The binder covers a surface made mostly of loops on a DUF7282 domain-containing protein from Halomonas. Prolines and glycines run through this patch, alongside hydrophobic side chains, an aspartate and a lysine.

Target sequence: MMLRYSLAAAALTFGLAGTAAAQSLEVSAQSAGDTATVDAVDVDEAAFVVVHESDAEGNIVAPASIGHAAVAAGVETAIRIPLEREVTAGERLFVMLHRDSGEPGVYEFGPGSVDVDPPMIREGKPVVRPVPVQ

The starting design is a 74-residue minibinder: QEGLTREQKIQLATEKFQRALKMAIKLTEIFAEAVKASEGKGLLTDEEISSTGNWLMNLFKDTIESYEQDLKNA

Computed backbone of the complex, before any changes:
């Protein structure tokens, strides 16, 4: 229980600082189910919006992820991200921007493959938003 | 089509490992610079530093574990 509060505060601070400063990633609380939704992204290059889980301590699970969607440079809104599993109320997800640096439109960052499509970095931090599932 | 030899599989795994390790190190260096720039200015909280450090550690662990698995499968 206490680890969740500590990790939540750290994750929120990390995500809020990066996201608010960049205005590039707007995400609300998620509904339970097999799809995540992202309200808006504003990116200056082709990118991916990626959903990471939290572990038992509430830390982001990486490099593994459970869903992604490609986005073009510019503004995109109402983005739907199919997830590889259903998420349930009480879970915490991390929505992160990754660069599209490998094969265009193909998300390649993950276990055993962290040399392409790395996280977008702003002010020395990943652009990430922690969100609850309700 | 001729399959890859064990030596060729090891070569490919090693190259992949080196690329992944270089990326993890680069991300660590970027973060280390942000920490230095924040010193005394409050730009990064202790919690942000710890969370990012944990995230970077997971990339290194994954890189090492993936290499070990690739070598076992060679």
């Amino acid at each position: 229980m206490m680890l969740r509060y500590s990790l939540a505060a750290a994750a929120l601070t990390f995500g809020l600082a990066g996201t608010a400063a960049a205005q590039s990633l707007e995400v609300s609380a998620q509904s339970a189910g097999d799809t995540a939704t992202v309200d808006a992204v504003d990116v200056d290059e082709a990118a991916f919006v990626v959903v990471h889980e939290s572990d038992a301590e509430g830390n982001i699970v990486a490099p593994a992820s459970i869903g992604h969607a490609a986005v073009a440079a510019g503004v995109e809104t109402a983005i739907r991200i199919p997830l590889e599993r259903e998420v349930t109320a009480g879970e915490r997800l991390f929505v992160m921007l990754h660069r599209d640096s490998g094969e265009p439109g193909v998300y390649e960052f993950g276990p055993g493959s962290v040399d392409v499509d790395p996280p977008m970095i702003r002010e020395g931090k990943p652009v990430v938003r922690p969100v609850p599932v309700q | 089509q001729e399959g890859l030899t064990r030596e060729q599989k090891i070569q490919l795994a090693t190259e992949k490992f080196q690329r992944a390790l270089k990326m993890a190190i680069k991300l660590t260096e970027i973060f280390a610079e942000a920490v230095k720039a924040s010193e005394g200015k409050g730009l990064l909280t202790d919690e942000e530093i710890s969370s990012t450090g944990n995230w970077l550690m997971n990339l290194f662990k994954d890189t090492i574990e993936s290499y070990e698995q690739d070598l076992k499968n060679a």

All structures and outcomes here are computed rather than measured, and real binding may differ.

Two binder helices meet the target. On the first, Arg19 forms a salt bridge with target Asp115, while Met23, Leu27 and Ala34 lie along the target loop from Val114 to Gly124. Leu44, in the connecting loop, and Glu48, on the second helix, meet target Lys125. Farther along that helix, Trp55 and Leu59 cover nonpolar residues, and Asp62 and Ser66 hydrogen-bond to the backbone of target Gly112.

One would expect the A20N variant to bind much more tightly than the starting design. Ala20, on the first helix, only grazes target Val114 and Asp115. Asparagine rests against Val114 and hydrogen-bonds to the target backbone at Gly112, Val114 and Asp115. Its amide probably suits a loop whose backbone groups are free to take partners, outweighing the loss of binder Ser66's hydrogen bond. This becomes the working design.

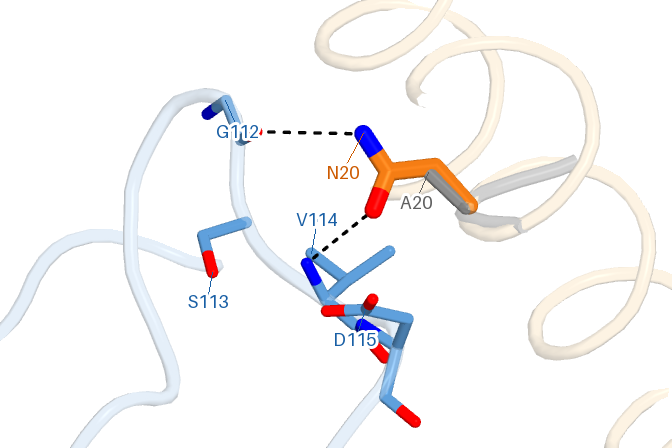
A20N beside target Gly112 to Asp115, with the old side chain gray, the new one orange and target residues blue. Dashes in these pictures mark polar contacts in a single prediction; a bond that most other predictions lack is treated as absent in the text.

What A34V does to predicted binding is reduce it sharply. Both side chains sit against target Gly124 from the first helix, and binder Ser66 even regains its hydrogen bond, so the contacts alone do not explain the loss. A branched side chain may be too bulky for a close approach to glycine. Ala34 stays.

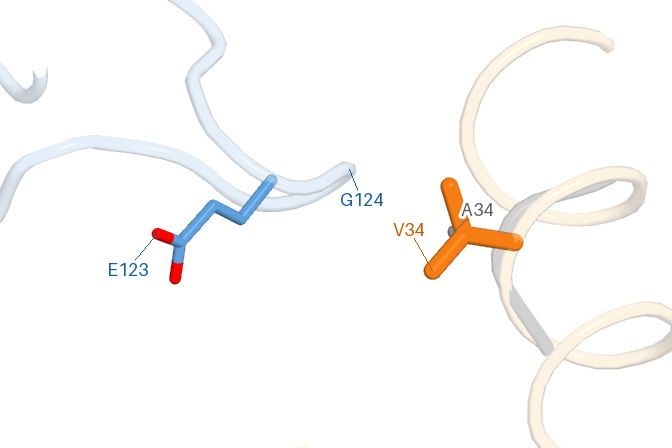
A34V beside target Glu123 and Gly124.

Under W55I, modelled affinity falls steeply. In the working design, Trp55 spreads across target Ile60, Met96, Phe109 and Pro119; with isoleucine, the binder cannot be placed reliably. Hydrophobic character alone seems insufficient, perhaps because a short, branched side chain cannot span this patch.

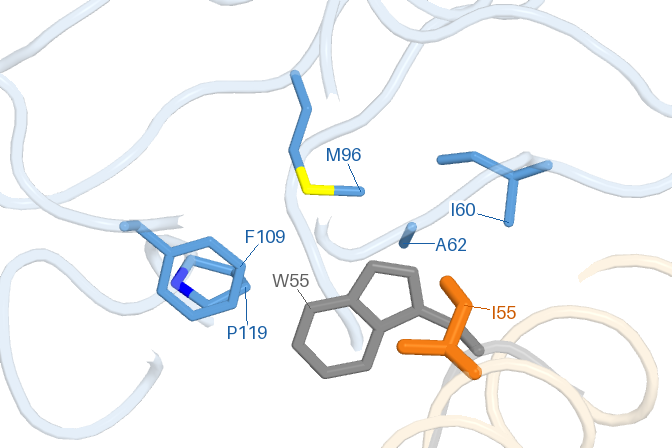
W55I laid onto the working design's pose, with target Ile60, Met96, Phe109 and Pro119.

Computed against the working design, L44K is negative for binding. The binder's loop leucine leans on target Lys125, whereas lysine finds no lasting contact. Leucine plausibly covers the hydrocarbon part of Lys125, where another positive charge would be unwelcome. Leu44 is kept.

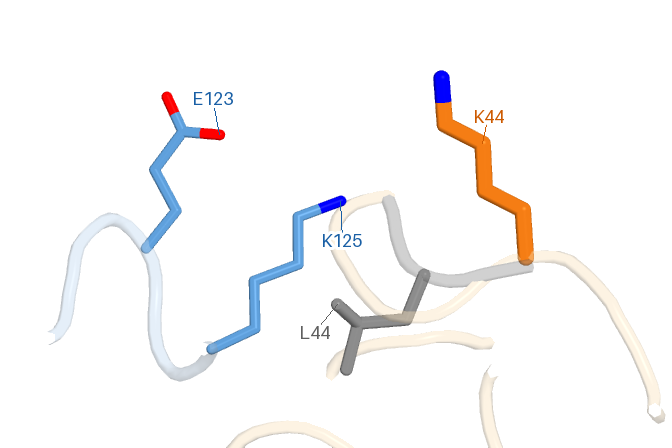
L44K beside target Glu123 and Lys125.

The predicted outcome of M23V is a much less stable complex. Met23 reaches from the first helix to target Val114, Asp115 and Pro118, but valine keeps only Asp115. Methionine's length and flexibility appear to give it access to the nonpolar parts of this loop, and it is retained.

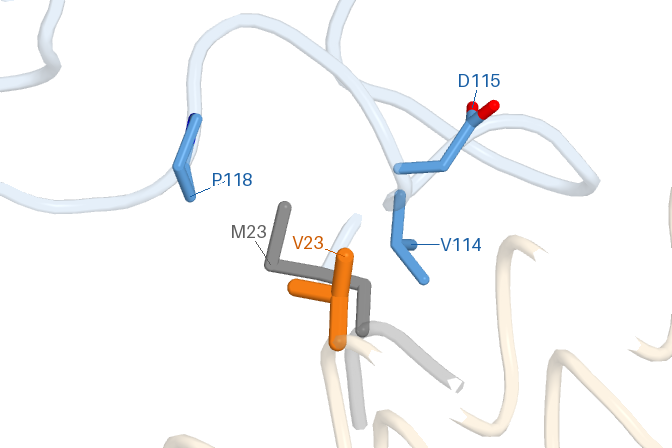
M23V beside target Val114, Asp115 and Pro118.

N20I is expected to bind far more weakly than the working design. Isoleucine's side chain cannot reproduce the hydrogen bonds from Asn20 to the target backbone, and no dependable bound arrangement emerges. The residues are roughly similar in size, which suggests that asparagine's polar group matters more than its bulk.

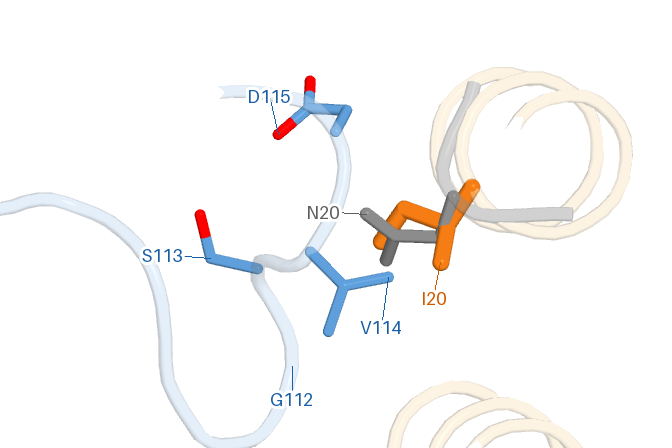
N20I laid onto the working design's pose, with target Gly112 to Asp115.

Together, R19K, F31H, T52Y and S66N improve predicted binding. On the second helix, Tyr52 keeps threonine's contact with target Pro126 and extends to Ile121, while Asn66 settles against target Gly112, which serine only brushed. On the first, Lys19 stays against target Asp115 without arginine's salt bridge, and His31 gives up a marginal contact with target Gly124. Elsewhere, binder Asn58 gains target Ala62, and binder Leu27 leaves Ile121. The broader tyrosine contact is a plausible contributor, but no mutation is isolated. All four enter the working design.

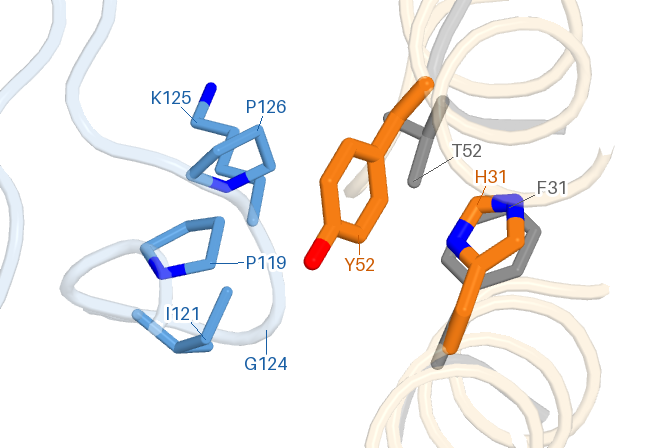
T52Y and F31H with target Pro119, Ile121, Gly124, Lys125 and Pro126.

With A34N, W55L, N58W and L59V, computed affinity drops a long way. Asn34 still meets target Gly124. Leu55 retains target Ile60, Ala62 and Met96 but loses Phe109 and Pro119, and Val59 trades target Pro63 and Phe109 for Val114. Trp58, despite its size, only skims target Ala62 and Pro63. Uncovering Phe109 may be part of the cost, though the effects cannot be separated. None is carried forward.

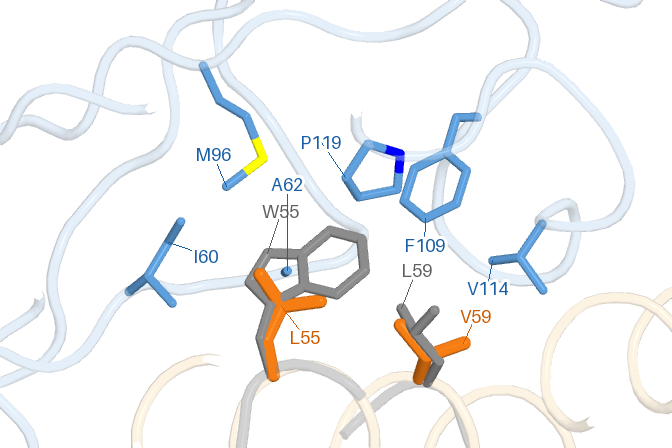
W55L and L59V, the old binder laid onto the new pose, with target Ile60, Met96, Phe109, Val114 and Pro119.

The computed comparison of N66Q with the working design is essentially flat. Both amides lie against target Gly112 from the second helix, so the extra methylene seems to be tolerated without adding anything. Asn66 stays.

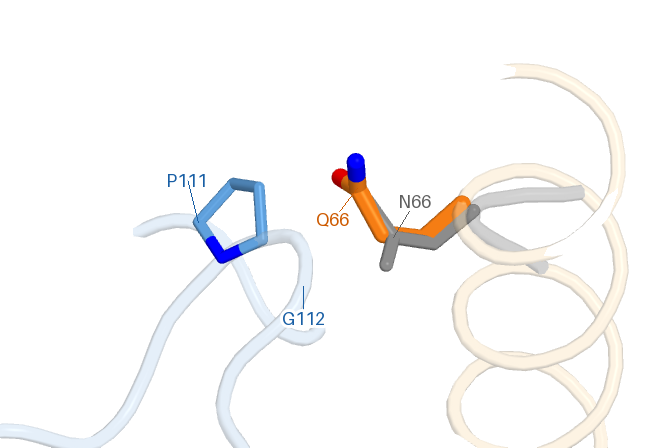
N66Q beside target Pro111 and Gly112.

K19H greatly destabilizes the modelled complex. Lysine lies against target Asp115, which histidine hardly reaches; the binder also shifts, and its Leu27 loses the contact it now makes with target Pro118. A long, flexible, positive side chain probably suits the aspartate better than a shorter, mostly neutral ring.

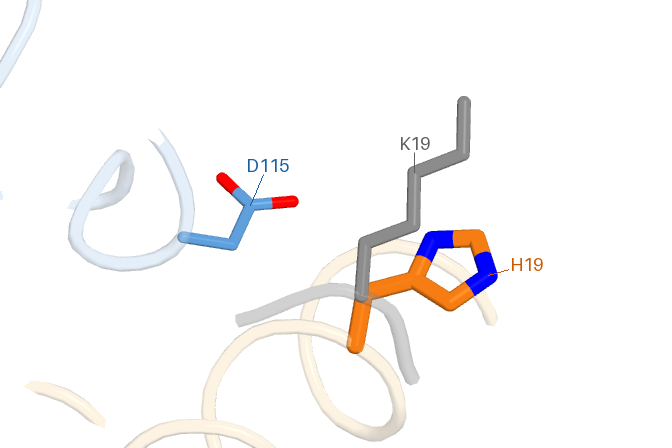
K19H beside target Asp115.

One would expect much weaker binding from the variant combining M23W, E47R, E48F and Y52F. It has no reliable placement, so only the old contacts offer clues. Tryptophan may crowd the target loop where Met23 fits, and Phe48 cannot form the salt bridge to target Lys125. Glu47 had no stable contact to lose, and Y52F removes just a hydroxyl. The cause remains unresolved, and the set is dropped.

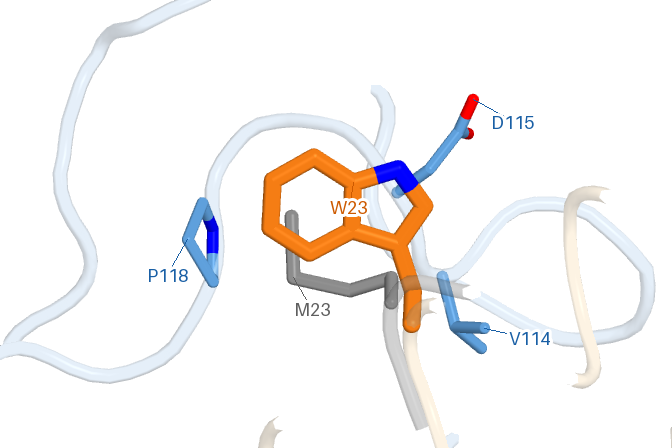
M23W beside target Val114, Asp115 and Pro118.

The joint effect of K19R, L27R, A34T and L59A is a large reduction in predicted binding, with no well-defined complex. Arg27 brings charge to a position that touched target Pro118, Thr34 adds a branch opposite target Gly124, and Ala59 lacks leucine's reach toward target Pro63 and Phe109. Any could contribute. Arg19 is a less likely cause, since earlier designs accommodate it.

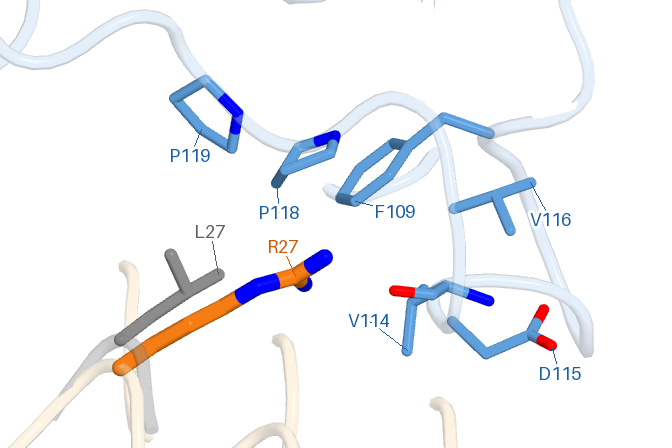
L27R laid onto the working design's pose, with target Phe109, Val114, Asp115, Pro118 and Pro119.

Under K19R, A34L, L43M and D62T, expected affinity goes far down and the binder's position becomes uncertain. Asp62 had rested on target Pro63 and Pro111 while hydrogen-bonding to the Gly112 backbone, an arrangement threonine may not reproduce. Leu34 adds bulk facing target Gly124. Arg19 preserves the charge near target Asp115, and the loop residue Leu43 had little contact to lose, but individual effects are unknown.

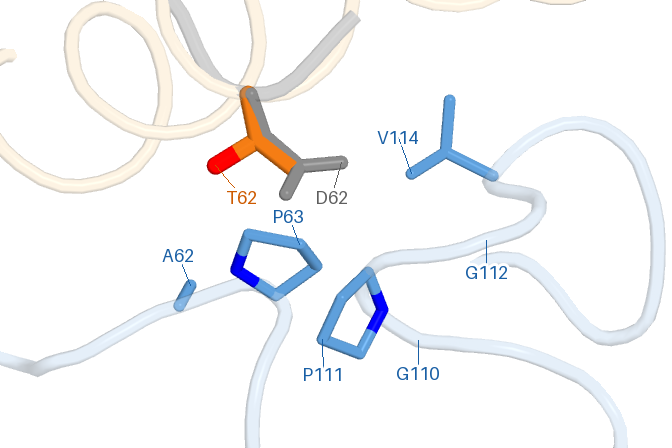
D62T beside target Pro63, Pro111 and Gly112.

Computed against the unchanged working design, M23K is strongly negative for binding. Lysine loses methionine's contacts with target Val114 and Pro118 and scarcely meets Asp115, and the binder moves. Taken with M23V, this suggests that the position needs both length and nonpolar character, even with an aspartate nearby.

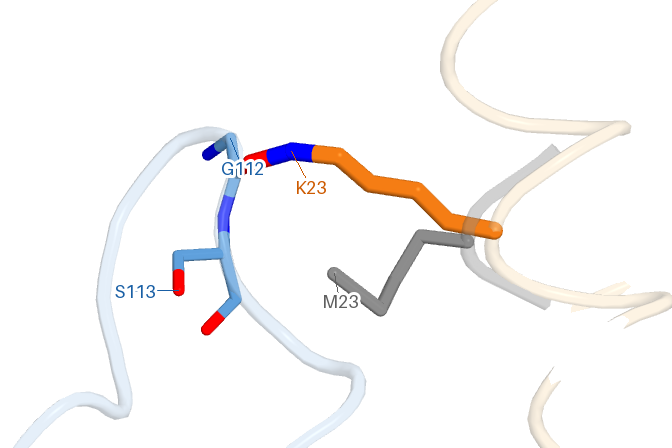
M23K, the old binder laid onto the new pose, with target Gly112 and Ser113.

The outcome predicted for A34E is severe destabilization. Alanine's fit against target Gly124 gives way to a complex that cannot be modelled with confidence. Since neutral valine and charged glutamate both fare badly, limited room is the simplest shared explanation.

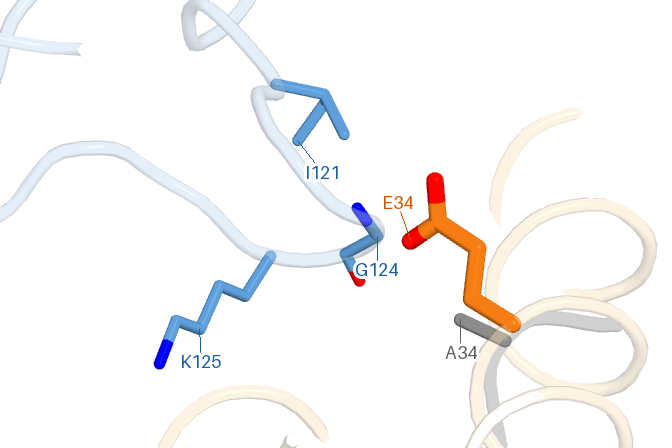
A34E laid onto the working design's pose, with target Ile121, Gly124 and Lys125.

The N58I variant would be expected to bind more weakly. Isoleucine, on the second helix, touches target Ala62 just as asparagine does, but binder Leu27 loses target Pro118 and binder Tyr52 loses target Ile121. The cost may therefore come indirectly, through how the helices sit. Asn58 remains.

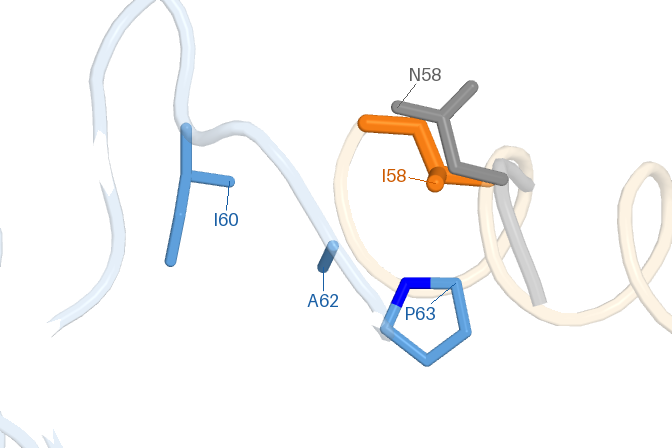
N58I beside target Ile60, Ala62 and Pro63.

What N20Y does to modelled binding is weaken it greatly, leaving no trustworthy bound structure. Tyrosine can hydrogen-bond, but its hydroxyl sits at the far end of a large ring. It probably cannot fit where the compact Asn20 amide engages the backbone of target Gly112, Val114 and Asp115.

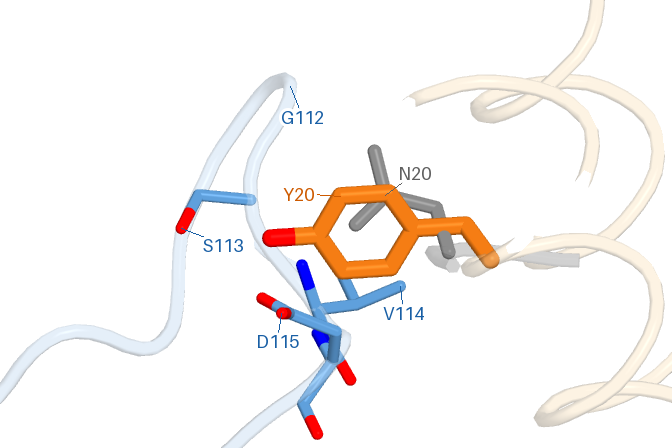
N20Y laid onto the working design's pose, with target Gly112 to Asp115.

With M23F, A34E, E48Q and N54G, predicted affinity drops sharply, and the binder finds no convincing placement. A34E does comparable damage alone and could be enough. The others put a rigid ring near target Val114, remove the charge paired with target Lys125, and replace a light contact to target Asn59 with helix-weakening glycine, at unknown individual cost. The working design stands.

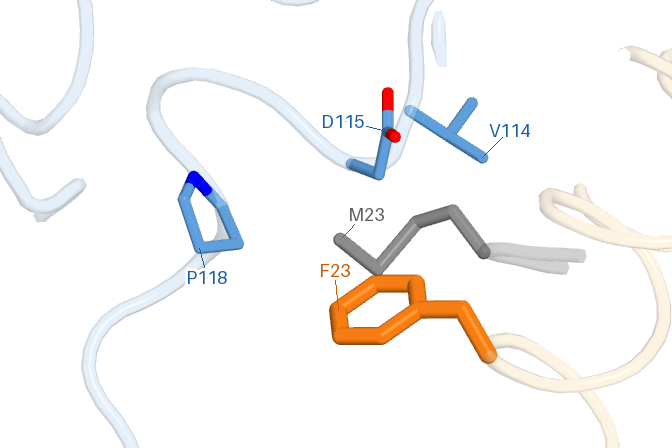
M23F beside target Val114, Asp115 and Pro118.

Computed against the working design, W55F is positive for binding. Phenylalanine keeps tryptophan's contacts with target Ile60, Ala62, Met96, Phe109 and Pro119. Binder Tyr52 gains Pro119, while binder Asn58 leaves Ala62. The smaller ring may let neighbouring residues settle while still spanning a patch that isoleucine apparently cannot. The mutation is kept.

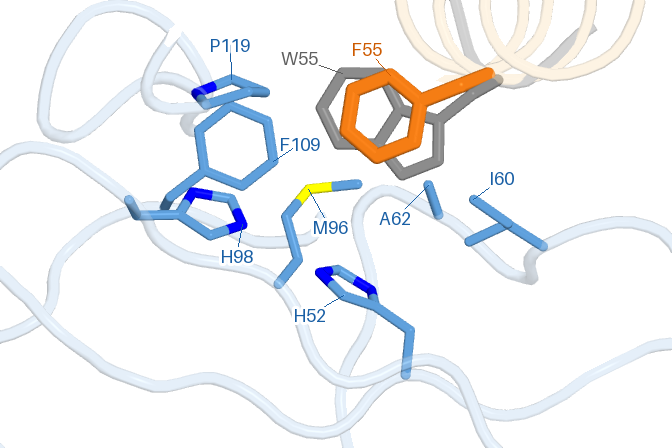
W55F among target Ile60, Ala62, Met96, Phe109 and Pro119.

The best design overall carries R19K, A20N, F31H, T52Y, W55F and S66N. Its interface is confidently modelled, and it is predicted to bind far better than the starting design.

Final sequence: QEGLTREQKIQLATEKFQKNLKMAIKLTEIHAEAVKASEGKGLLTDEEISSYGNFLMNLFKDTIENYEQDLKNA

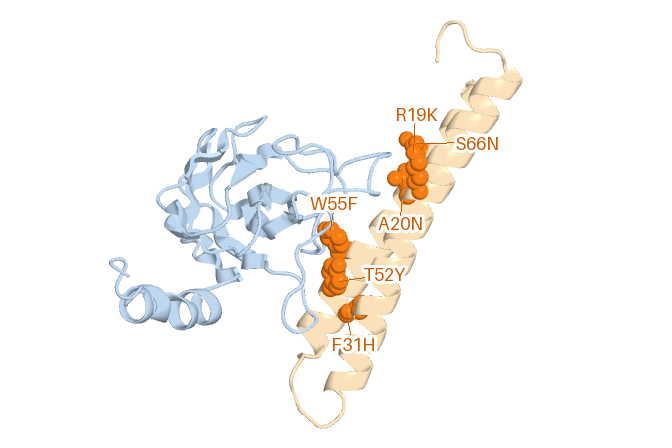
The final complex, with the target pale blue, the binder pale orange and side chains that differ from the start as orange spheres.

On the binder's first helix, the predictions favor asparagine at 20 to hydrogen-bond with the target's loop backbone, flexible, nonpolar methionine at 23, a long positive side chain at 19 beside target Asp115, and small alanine at 34 against target Gly124. In the connecting loop, they favor leucine at 44 against target Lys125. On the second helix, they favor an aromatic ring at 55, preferably phenylalanine, over the hydrophobic patch around target Met96 and Phe109, and they accept either amide at 66. Binder Leu27, Glu48, Tyr52, Leu59 and Asp62 complete the main interface and are reasonable to keep, although they are changed only in combinations.

The predictions disfavor extra bulk at binder position 34, hydrophobic or large replacements at 20, shortening or positive charge at 23, histidine at 19, lysine at 44, and isoleucine at 55 or 58.